# Fitting a nanobody to very short patch repair endonuclease

How can a binder cover exposed hydrophobic side chains without stranding the charges beside them? This site on bacterial very short patch repair endonuclease mixes nonpolar patches with arginines and aspartates, which need partners if they lose their surrounding water.

Target sequence: MADTFSAEQRSEIMRRVRGRDTSAEWRLRRALWARGLRGYRIDSRRLPGRPDAAYSRWKLAIFVDGCFWHGCPDHCRMPNSNRAYWEAKIGRNIARDRRTDAELASMGWRVLRIWEHEVKADPAAAAMKAERALRRQKAILHSK

Starting nanobody: EVQLVESGGGLVQAGGSLRLSCVASGIDISSSLLAWYRQPPGNERDWVATIIGPLAFYADSVKGRFTVSRDNAKNTLYLQMNSLEPEDTATYYCWDRDNGIWGQGTLVTVSS

Structure prediction before any mutation:
């Protein structure tokens, strides 16, 4: 029943979602693919924090962090009113991110976090960061 | 190549103070996000502190006792640890967000 329309409906949705090219996660994935950095999983529900891309063979987890809620130095601008409230909210997100980083590290994963603004400004440069991280992981695992 | 080298660890009595350093190379610390973590013996690595622009954030267990800071001229991140407790005994690690890189760690032992 739903399957009858899913392929054509998904085609139409993807055409209209070209405006979702503004999604930093989608832009990063496209740049990874274009660079030949394939084999990542986006269905990473088994990993802490649900990485936006995960290379299981090389144990590299990639997150695209929204600038405001994750404390980007350039774009995390606190509202003037009720500053203590906003600092506490952002602080809780930072604490959660850091717990996720530690948990992944204990599982042997490298964590690479890329700011949303970096991906939007230059997706190819963001993918180059991922490529350098992958090269390090490949070197570590091949030397074993 | 990005490297992080921690130092300043050692043996200290409970109630004492210690200052850890993380010297960075291959990155400009003024534009980087760095954090301190610690790994108590036989336990998992825990987050301690993060510095973001002018703001600092701390785990509840160290808030009010530890202060993270940086010296851009020396490309060095610091962790000032005061009122140390035996539970603070751990290997302390510096972590670089942009590259996902850890230092080798410096051991802090707090004796009762």
């Amino acid at each position: 029943m739903a399957d009858t329309f899913s392929a054509e409906q998904r085609s139409e949705i993807m055409r209209r979602v070209r405006g979702r090219d503004t999604s930093a996660e989608w832009r990063l994935r496209r740049a990874l693919w274009a660079r030949g950095l394939r084999g990542y999983r986006i269905d990473s529900r088994r990993l802490p924090g649900r990485p936006d891309a995960a290379y299981s063979r090389w144990k590299l987890a990639i997150f695209v962090d929204g600038c405001f809620w994750h404390g980007c130095p350039d774009h995390c601008r606190m509202p003037n009113s009720n500053r203590a409230y906003w600092e506490a909210k952002i602080g809780r997100n930072i604490a959660r991110d850091r717990r996720t980083d530690a948990e992944l590290a204990s599982m042997g994963w490298r964590v690479l976090r890329i700011w949303e603004h970096e991906v939007k400004a230059d997706p190819a440069a963001a993918a180059m960061k991922a490529e350098r991280a992958l090269r390090r992981q490949k070197a570590i695992l091949h030397s074993k | 190549e990005v490297q992080l080298v921690e130092s300043g660890g050692g043996l200290v009595q409970a109630g004492g103070s210690l200052r850890l350093s993380c010297v960075a190379s291959g990155i400009d610390i003024s534009s980087s996000l760095l954090a301190w973590y610690r790994q108590p013996p036989g336990n998992e690595r825990d987050w301690v502190a993060t510095i973001i622009g002018p703001l600092a954030f701390y785990a509840d267990s160290v808030k009010g006792r530890f202060t993270v800071s940086r010296d851009n001229a020396k490309n060095t991140l610091y962790l000032q640890m005061n009122s140390l407790e035996p539970e603070d005994t751990a290997t302390y690690y510096c972590w670089d967000r942009d590259n996902g890189i850890w230092g080798q760690g410096t051991l802090v032992t707090v004796s009762s």

Every structure here is a prediction, and every verdict on binding comes from scoring a predicted interface, not from measurement. Numbering runs sequentially along each chain rather than by an antibody scheme. Each variant makes substitutions in the template, the best nanobody so far.

## 1. W95D

Q: What happens when CDR3 residue W95 becomes aspartate?

A: Computed binding goes down. The tryptophan lies against target R98 and D101, whereas the variant cannot be placed reliably. Aspartate might pair with the arginine, but probably sacrifices too much surface and may repel target D101.

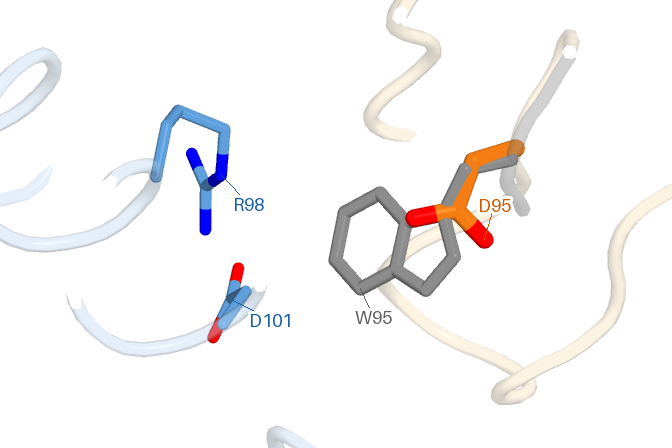
W95D overlaid on the template's pose, with the old side chain gray, the new one orange, and target R98 and D101 blue. Throughout, dashed lines are the polar contacts of just the one model drawn; the description keeps to bonds found in a majority of the models.

## 2. L55Q

Q: Does the polar substitution L55Q matter in CDR2?

A: The variant is about level by the score, so the template stays. Leucine grazes target M78, R83 and E87, and glutamine still brushes M78 and R83. Such marginal contact seems to tolerate either chemistry.

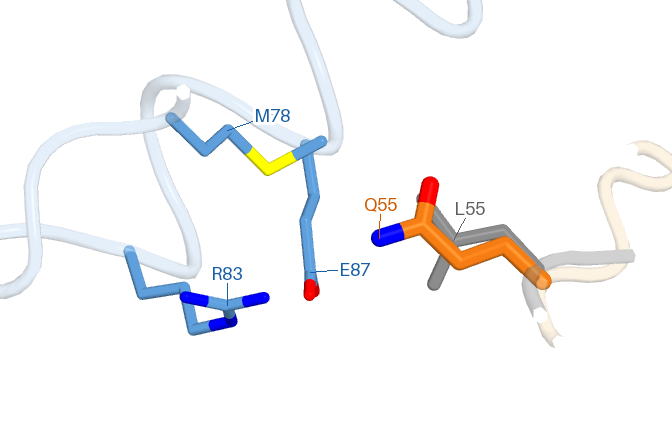
L55Q beside target M78, R83 and E87.

## 3. I52Y

Q: How does an aromatic ring fare at CDR2 position 52?

A: I52Y is expected to reduce affinity. Isoleucine nestles against target G71, P73 and I94; with tyrosine, no dependable binding mode emerges. The ring may be too long for this space between loop and helix.

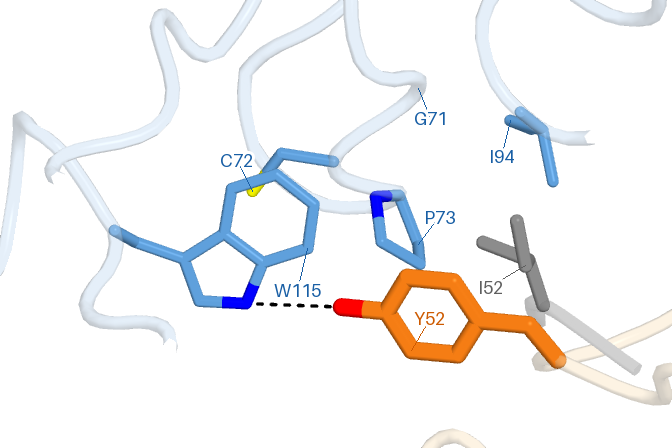
I52Y with target G71, P73, I94 and W115.

## 4. F57N

Q: What follows from exchanging F57 in CDR2 for asparagine?

A: The modelled interface deteriorates. Phenylalanine covers G91 and I94 on a target helix, and the variant's placement is uncertain. A polar amide is probably a poor partner for this nonpolar patch.

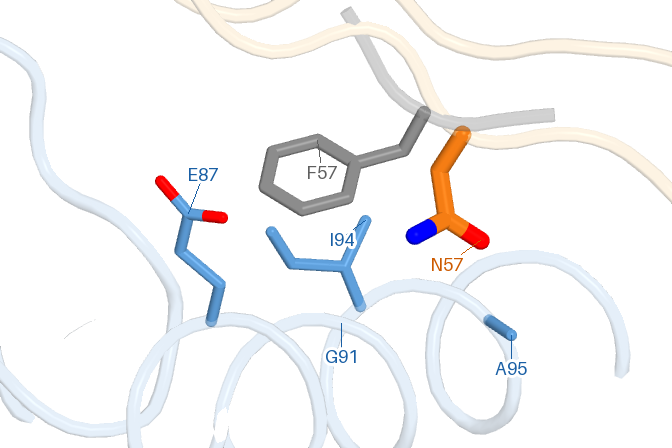
F57N facing target E87, G91, I94 and A95.

## 5. R97I

Q: What does replacing the charged R97 of CDR3 with isoleucine do?

A: The variant is expected to be a weaker binder. Although near the like charge of target R98, the arginine forms a salt bridge to target D65, hydrogen-bonds to the R113 backbone and rests against R113 and W115. Isoleucine cannot supply those polar bonds, which may be why the docking becomes unreliable.

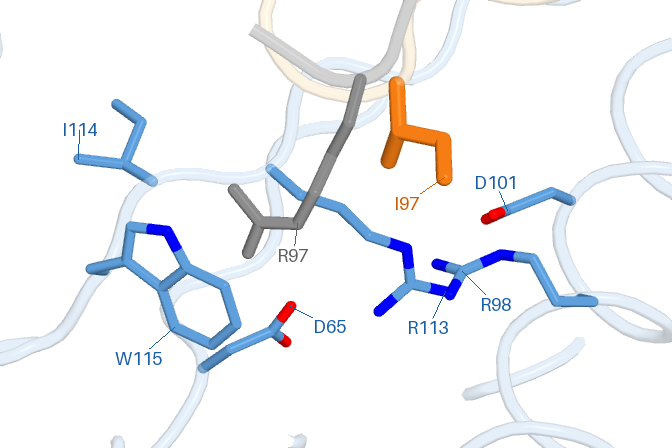
R97I overlaid on the template's pose near target D65, R98, R113 and W115.

## 6. T50R

Q: How does arginine compare with threonine at CDR2 position 50?

A: T50R is inferior by the score. Threonine touches target I94, while the variant has no well-defined placement. A long cation may crowd this spot and repel nearby target R98.

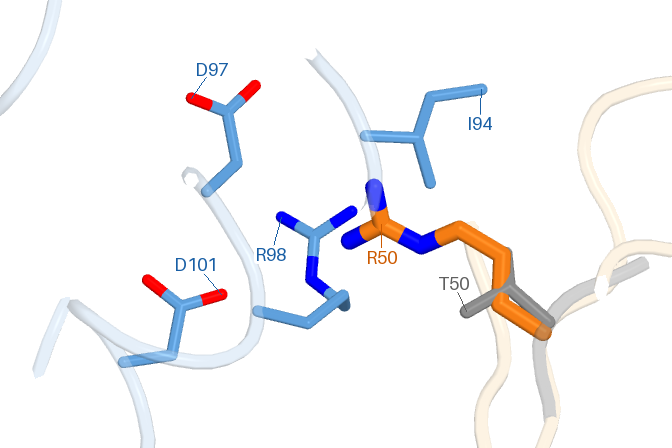
T50R overlaid on the template's pose near target I94, D97, R98 and D101.

## 7. L33W

Q: What is the effect of enlarging CDR1 residue L33 to tryptophan?

A: Computed binding drops. Leucine meets target W115, but the variant's contacts cannot be assigned with confidence. The bulky indole plausibly holds the surfaces apart.

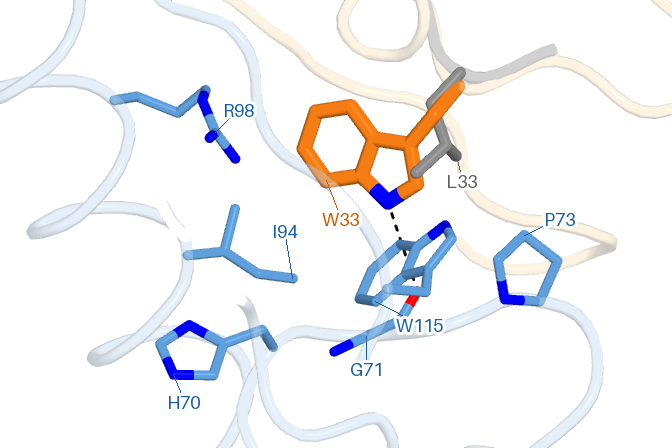
L33W among target H70, P73, I94, R98 and W115.

## 8. F57V

Q: What if F57 becomes valine?

A: The modelled interface improves, and F57V enters the template. Valine keeps the contact with target G91 and I94. Elsewhere, binder L33 moves from target W115 to R98, binder T50 also reaches R98, and binder E44 meets target S106, while binder I52 loses target I94. A smaller side chain that, unlike asparagine, stays nonpolar may let the nanobody settle more favorably.

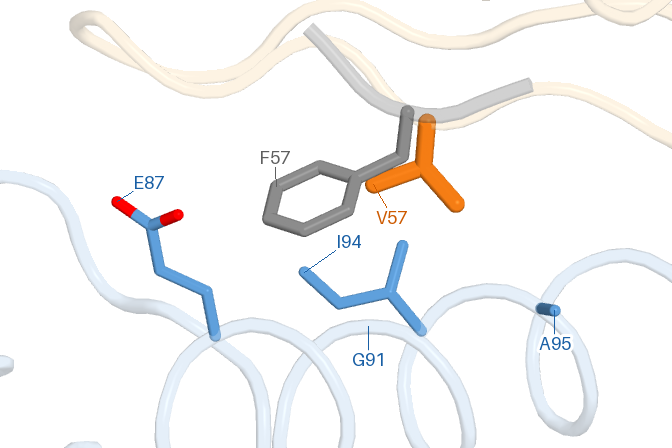
F57V facing target E87, G91, I94 and A95.

## 9. L33A

Q: How does the new template respond to trimming L33 to alanine?

A: L33A is expected to enhance affinity and is carried forward. Alanine gives up leucine's contact with target R98 and finds no lasting partner. However, binder I52 regains target I94, binder L55 meets target M78, and the backbone of binder D98 hydrogen-bonds to target K129. Together with L33W, this suggests that less bulk here lets other residues approach.

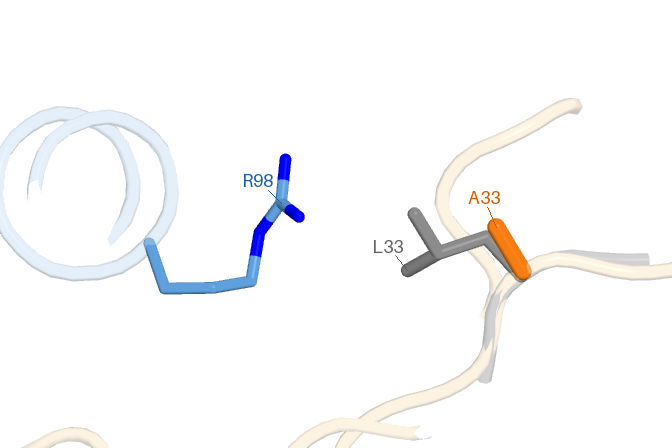
L33A beside target R98.

## 10. I101L

Q: Does swapping CDR3 residue I101 for its isomer leucine change anything?

A: Computed binding goes down. Both side chains lie against target R136, but the backbone bond from binder D98 to target K129 disappears. The different shape may shift the loop.

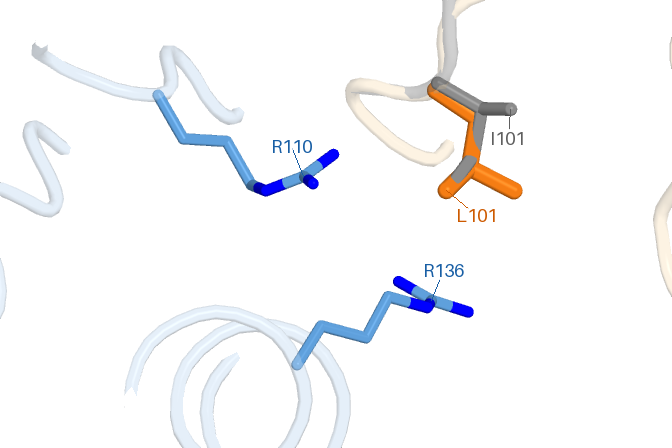
I101L with target R110 and R136.

## 11. T50V+I52V+G53E+D98T

Q: What comes of making these CDR2 and CDR3 substitutions together?

A: The variant is far inferior by the score and cannot be docked convincingly. In the template, T50 touches target R98, I52 meets target G71, P73 and I94, G53 skims target P73, and D98 bonds to target K129. Glutamate may not fit where glycine sits, but no substitution can be singled out.

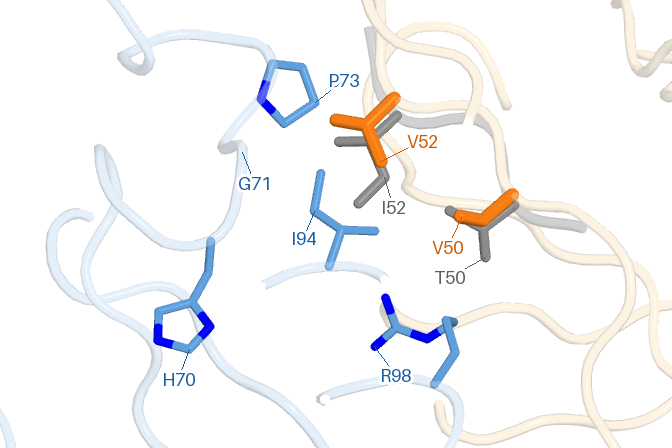
I52V and T50V near target H70, G71, P73, I94 and R98.

## 12. D28T+I29V+S31T+I101V

Q: How do three CDR1 substitutions fare alongside I101V in CDR3?

A: This variant is expected to be a stronger binder and becomes the template. Binder positions 28 and 29 still lack steady contact, 31 still grazes target P73, and 101 still meets target R136. Binder T50 gains contact with target I94. These small differences neither explain the gain clearly nor identify its source.

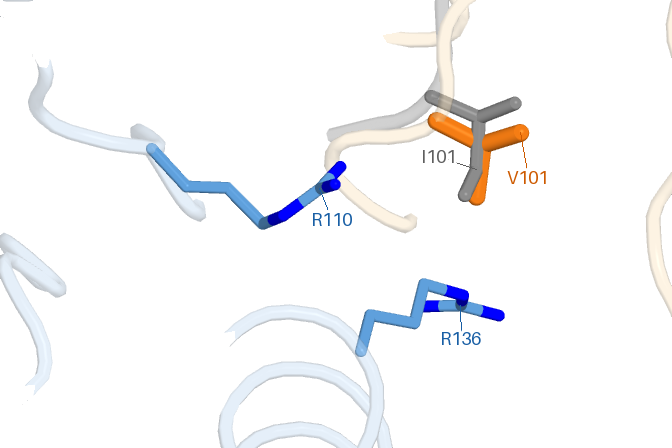
I101V with target R110 and R136.

## 13. V101E

Q: What does a negative charge do at binder position 101?

A: Computed binding is essentially unchanged, and the template keeps valine. Glutamate stays against target R136 and adds salt bridges to target R110 and R136, but binder N99 loses its backbone hydrogen bond to R136. That loss and the cost of desolvating charges may cancel the benefit.

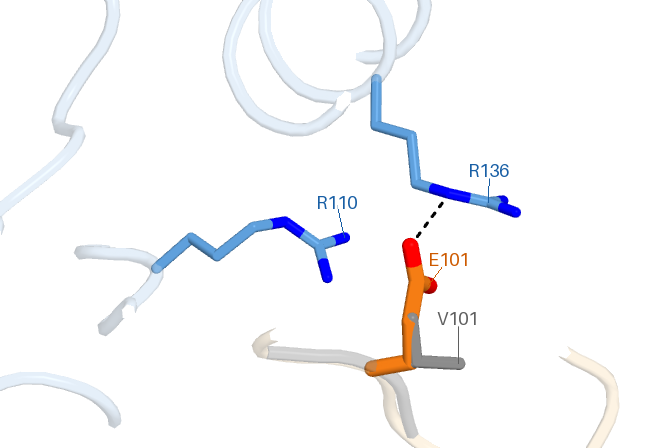
V101E with target R110 and R136.

## 14. A35Q+I52V+L55V+R97I

Q: What results from this combination across all three CDRs?

A: The modelled interface deteriorates sharply, leaving no trustworthy arrangement. In the template, A35 skims target R98, I52 meets target G71, P73 and I94, and L55 covers target M78 and E87. R97I removes the partner of target D65 and is unfavorable alone, so it probably contributes, though the others may too.

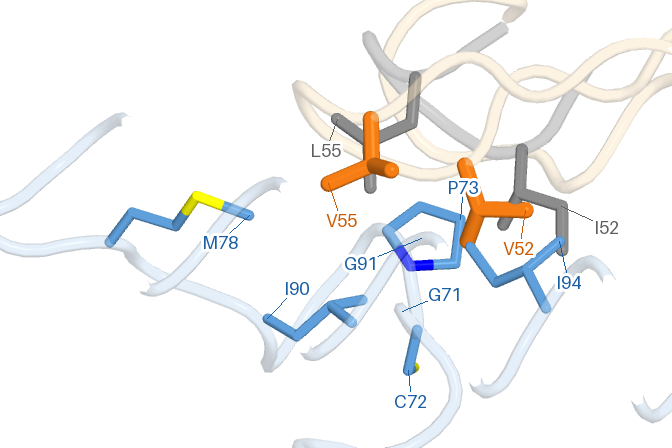
I52V and L55V near target G71, P73, M78 and I94.

## 15. R97H

Q: How does histidine compare with arginine at binder position 97?

A: R97H is expected to reduce affinity greatly. Arginine links target D65 and the R113 backbone; with histidine, the complex is poorly defined. Shorter and mostly neutral, histidine probably shares isoleucine's inability to make that link.

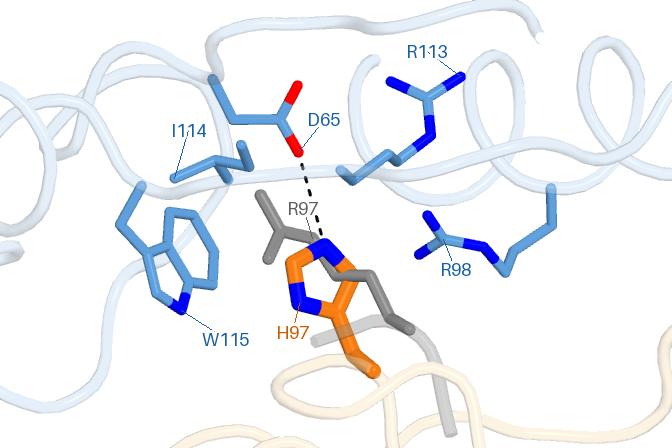
R97H among target D65, R98, R113 and W115.

## 16. D98P

Q: What happens when proline replaces D98 in CDR3?

A: Computed binding falls steeply. The template's aspartate hydrogen-bonds to target W115 and, through its backbone, to target K129, whereas the variant finds no reliable position. Proline lacks the carboxylate and may also distort the loop next to binder R97.

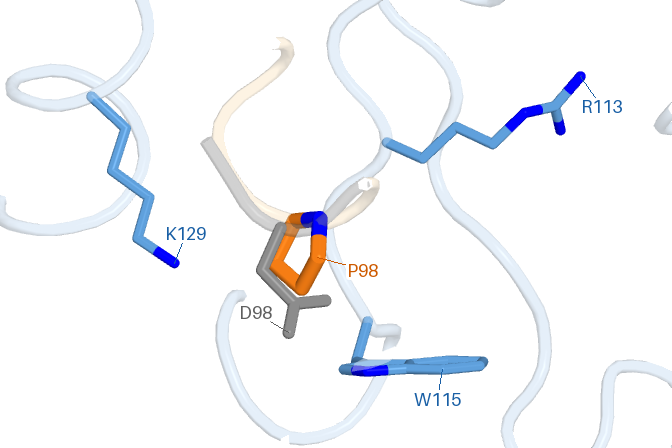
D98P near target R113, W115 and K129.

## 17. A35I+L55V+V57I+G100Y

Q: How does this set of largely hydrophobic substitutions perform?

A: The variant is expected to be a much weaker binder, and its placement is unresolved. In the template, A35 grazes target R98, L55 covers target M78 and E87, V57 meets target G91, I94 and A95, and the G100 backbone bonds to target R110. Added bulk at 35 or 100 could obstruct the approach, but the effects cannot be separated.

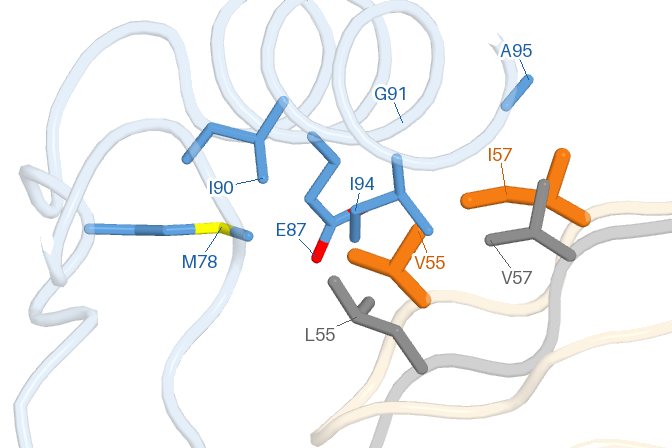
L55V and V57I near target M78, E87, G91, I94 and A95.

## What this target wants

The best design is variant 12, which carries D28T+I29V+S31T+L33A+F57V+I101V. It is far superior to the start by the score, and its interface is predicted with confidence.

Final sequence: EVQLVESGGGLVQAGGSLRLSCVASGITVSTSALAWYRQPPGNERDWVATIIGPLAVYADSVKGRFTVSRDNAKNTLYLQMNSLEPEDTATYYCWDRDNGVWGQGTLVTVSS

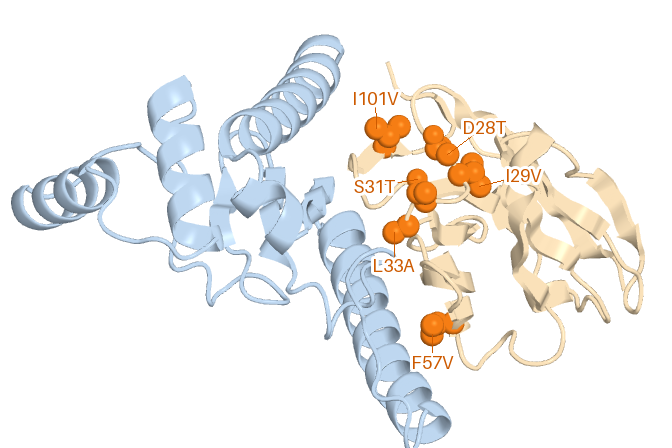
The final complex, with the target pale blue, the binder pale orange and side chains that differ from the start as orange spheres.

The predictions favor compact, largely nonpolar side chains around target G91 and I94: T50, I52 and V57 in the binder, with a small alanine nearby at 33. Binder Y37, W47 and W95 provide aromatic surface around target R98, although only W95 is tested.

In CDR3, they favor arginine at 97 to reach target D65, and retain aspartate at 98 for target W115, within a loop whose backbone bonds to target K129, R136 and R110. Binder position 101 accepts valine or glutamate, and 55 tolerates glutamine.

The models disfavor extra bulk at binder positions 33, 50 and 52, asparagine at 57, aspartate at 95, proline at 98, leucine at 101 and the loss of R97. Overall, they appear to reward a close fit more than larger side chains or additional salt bridges.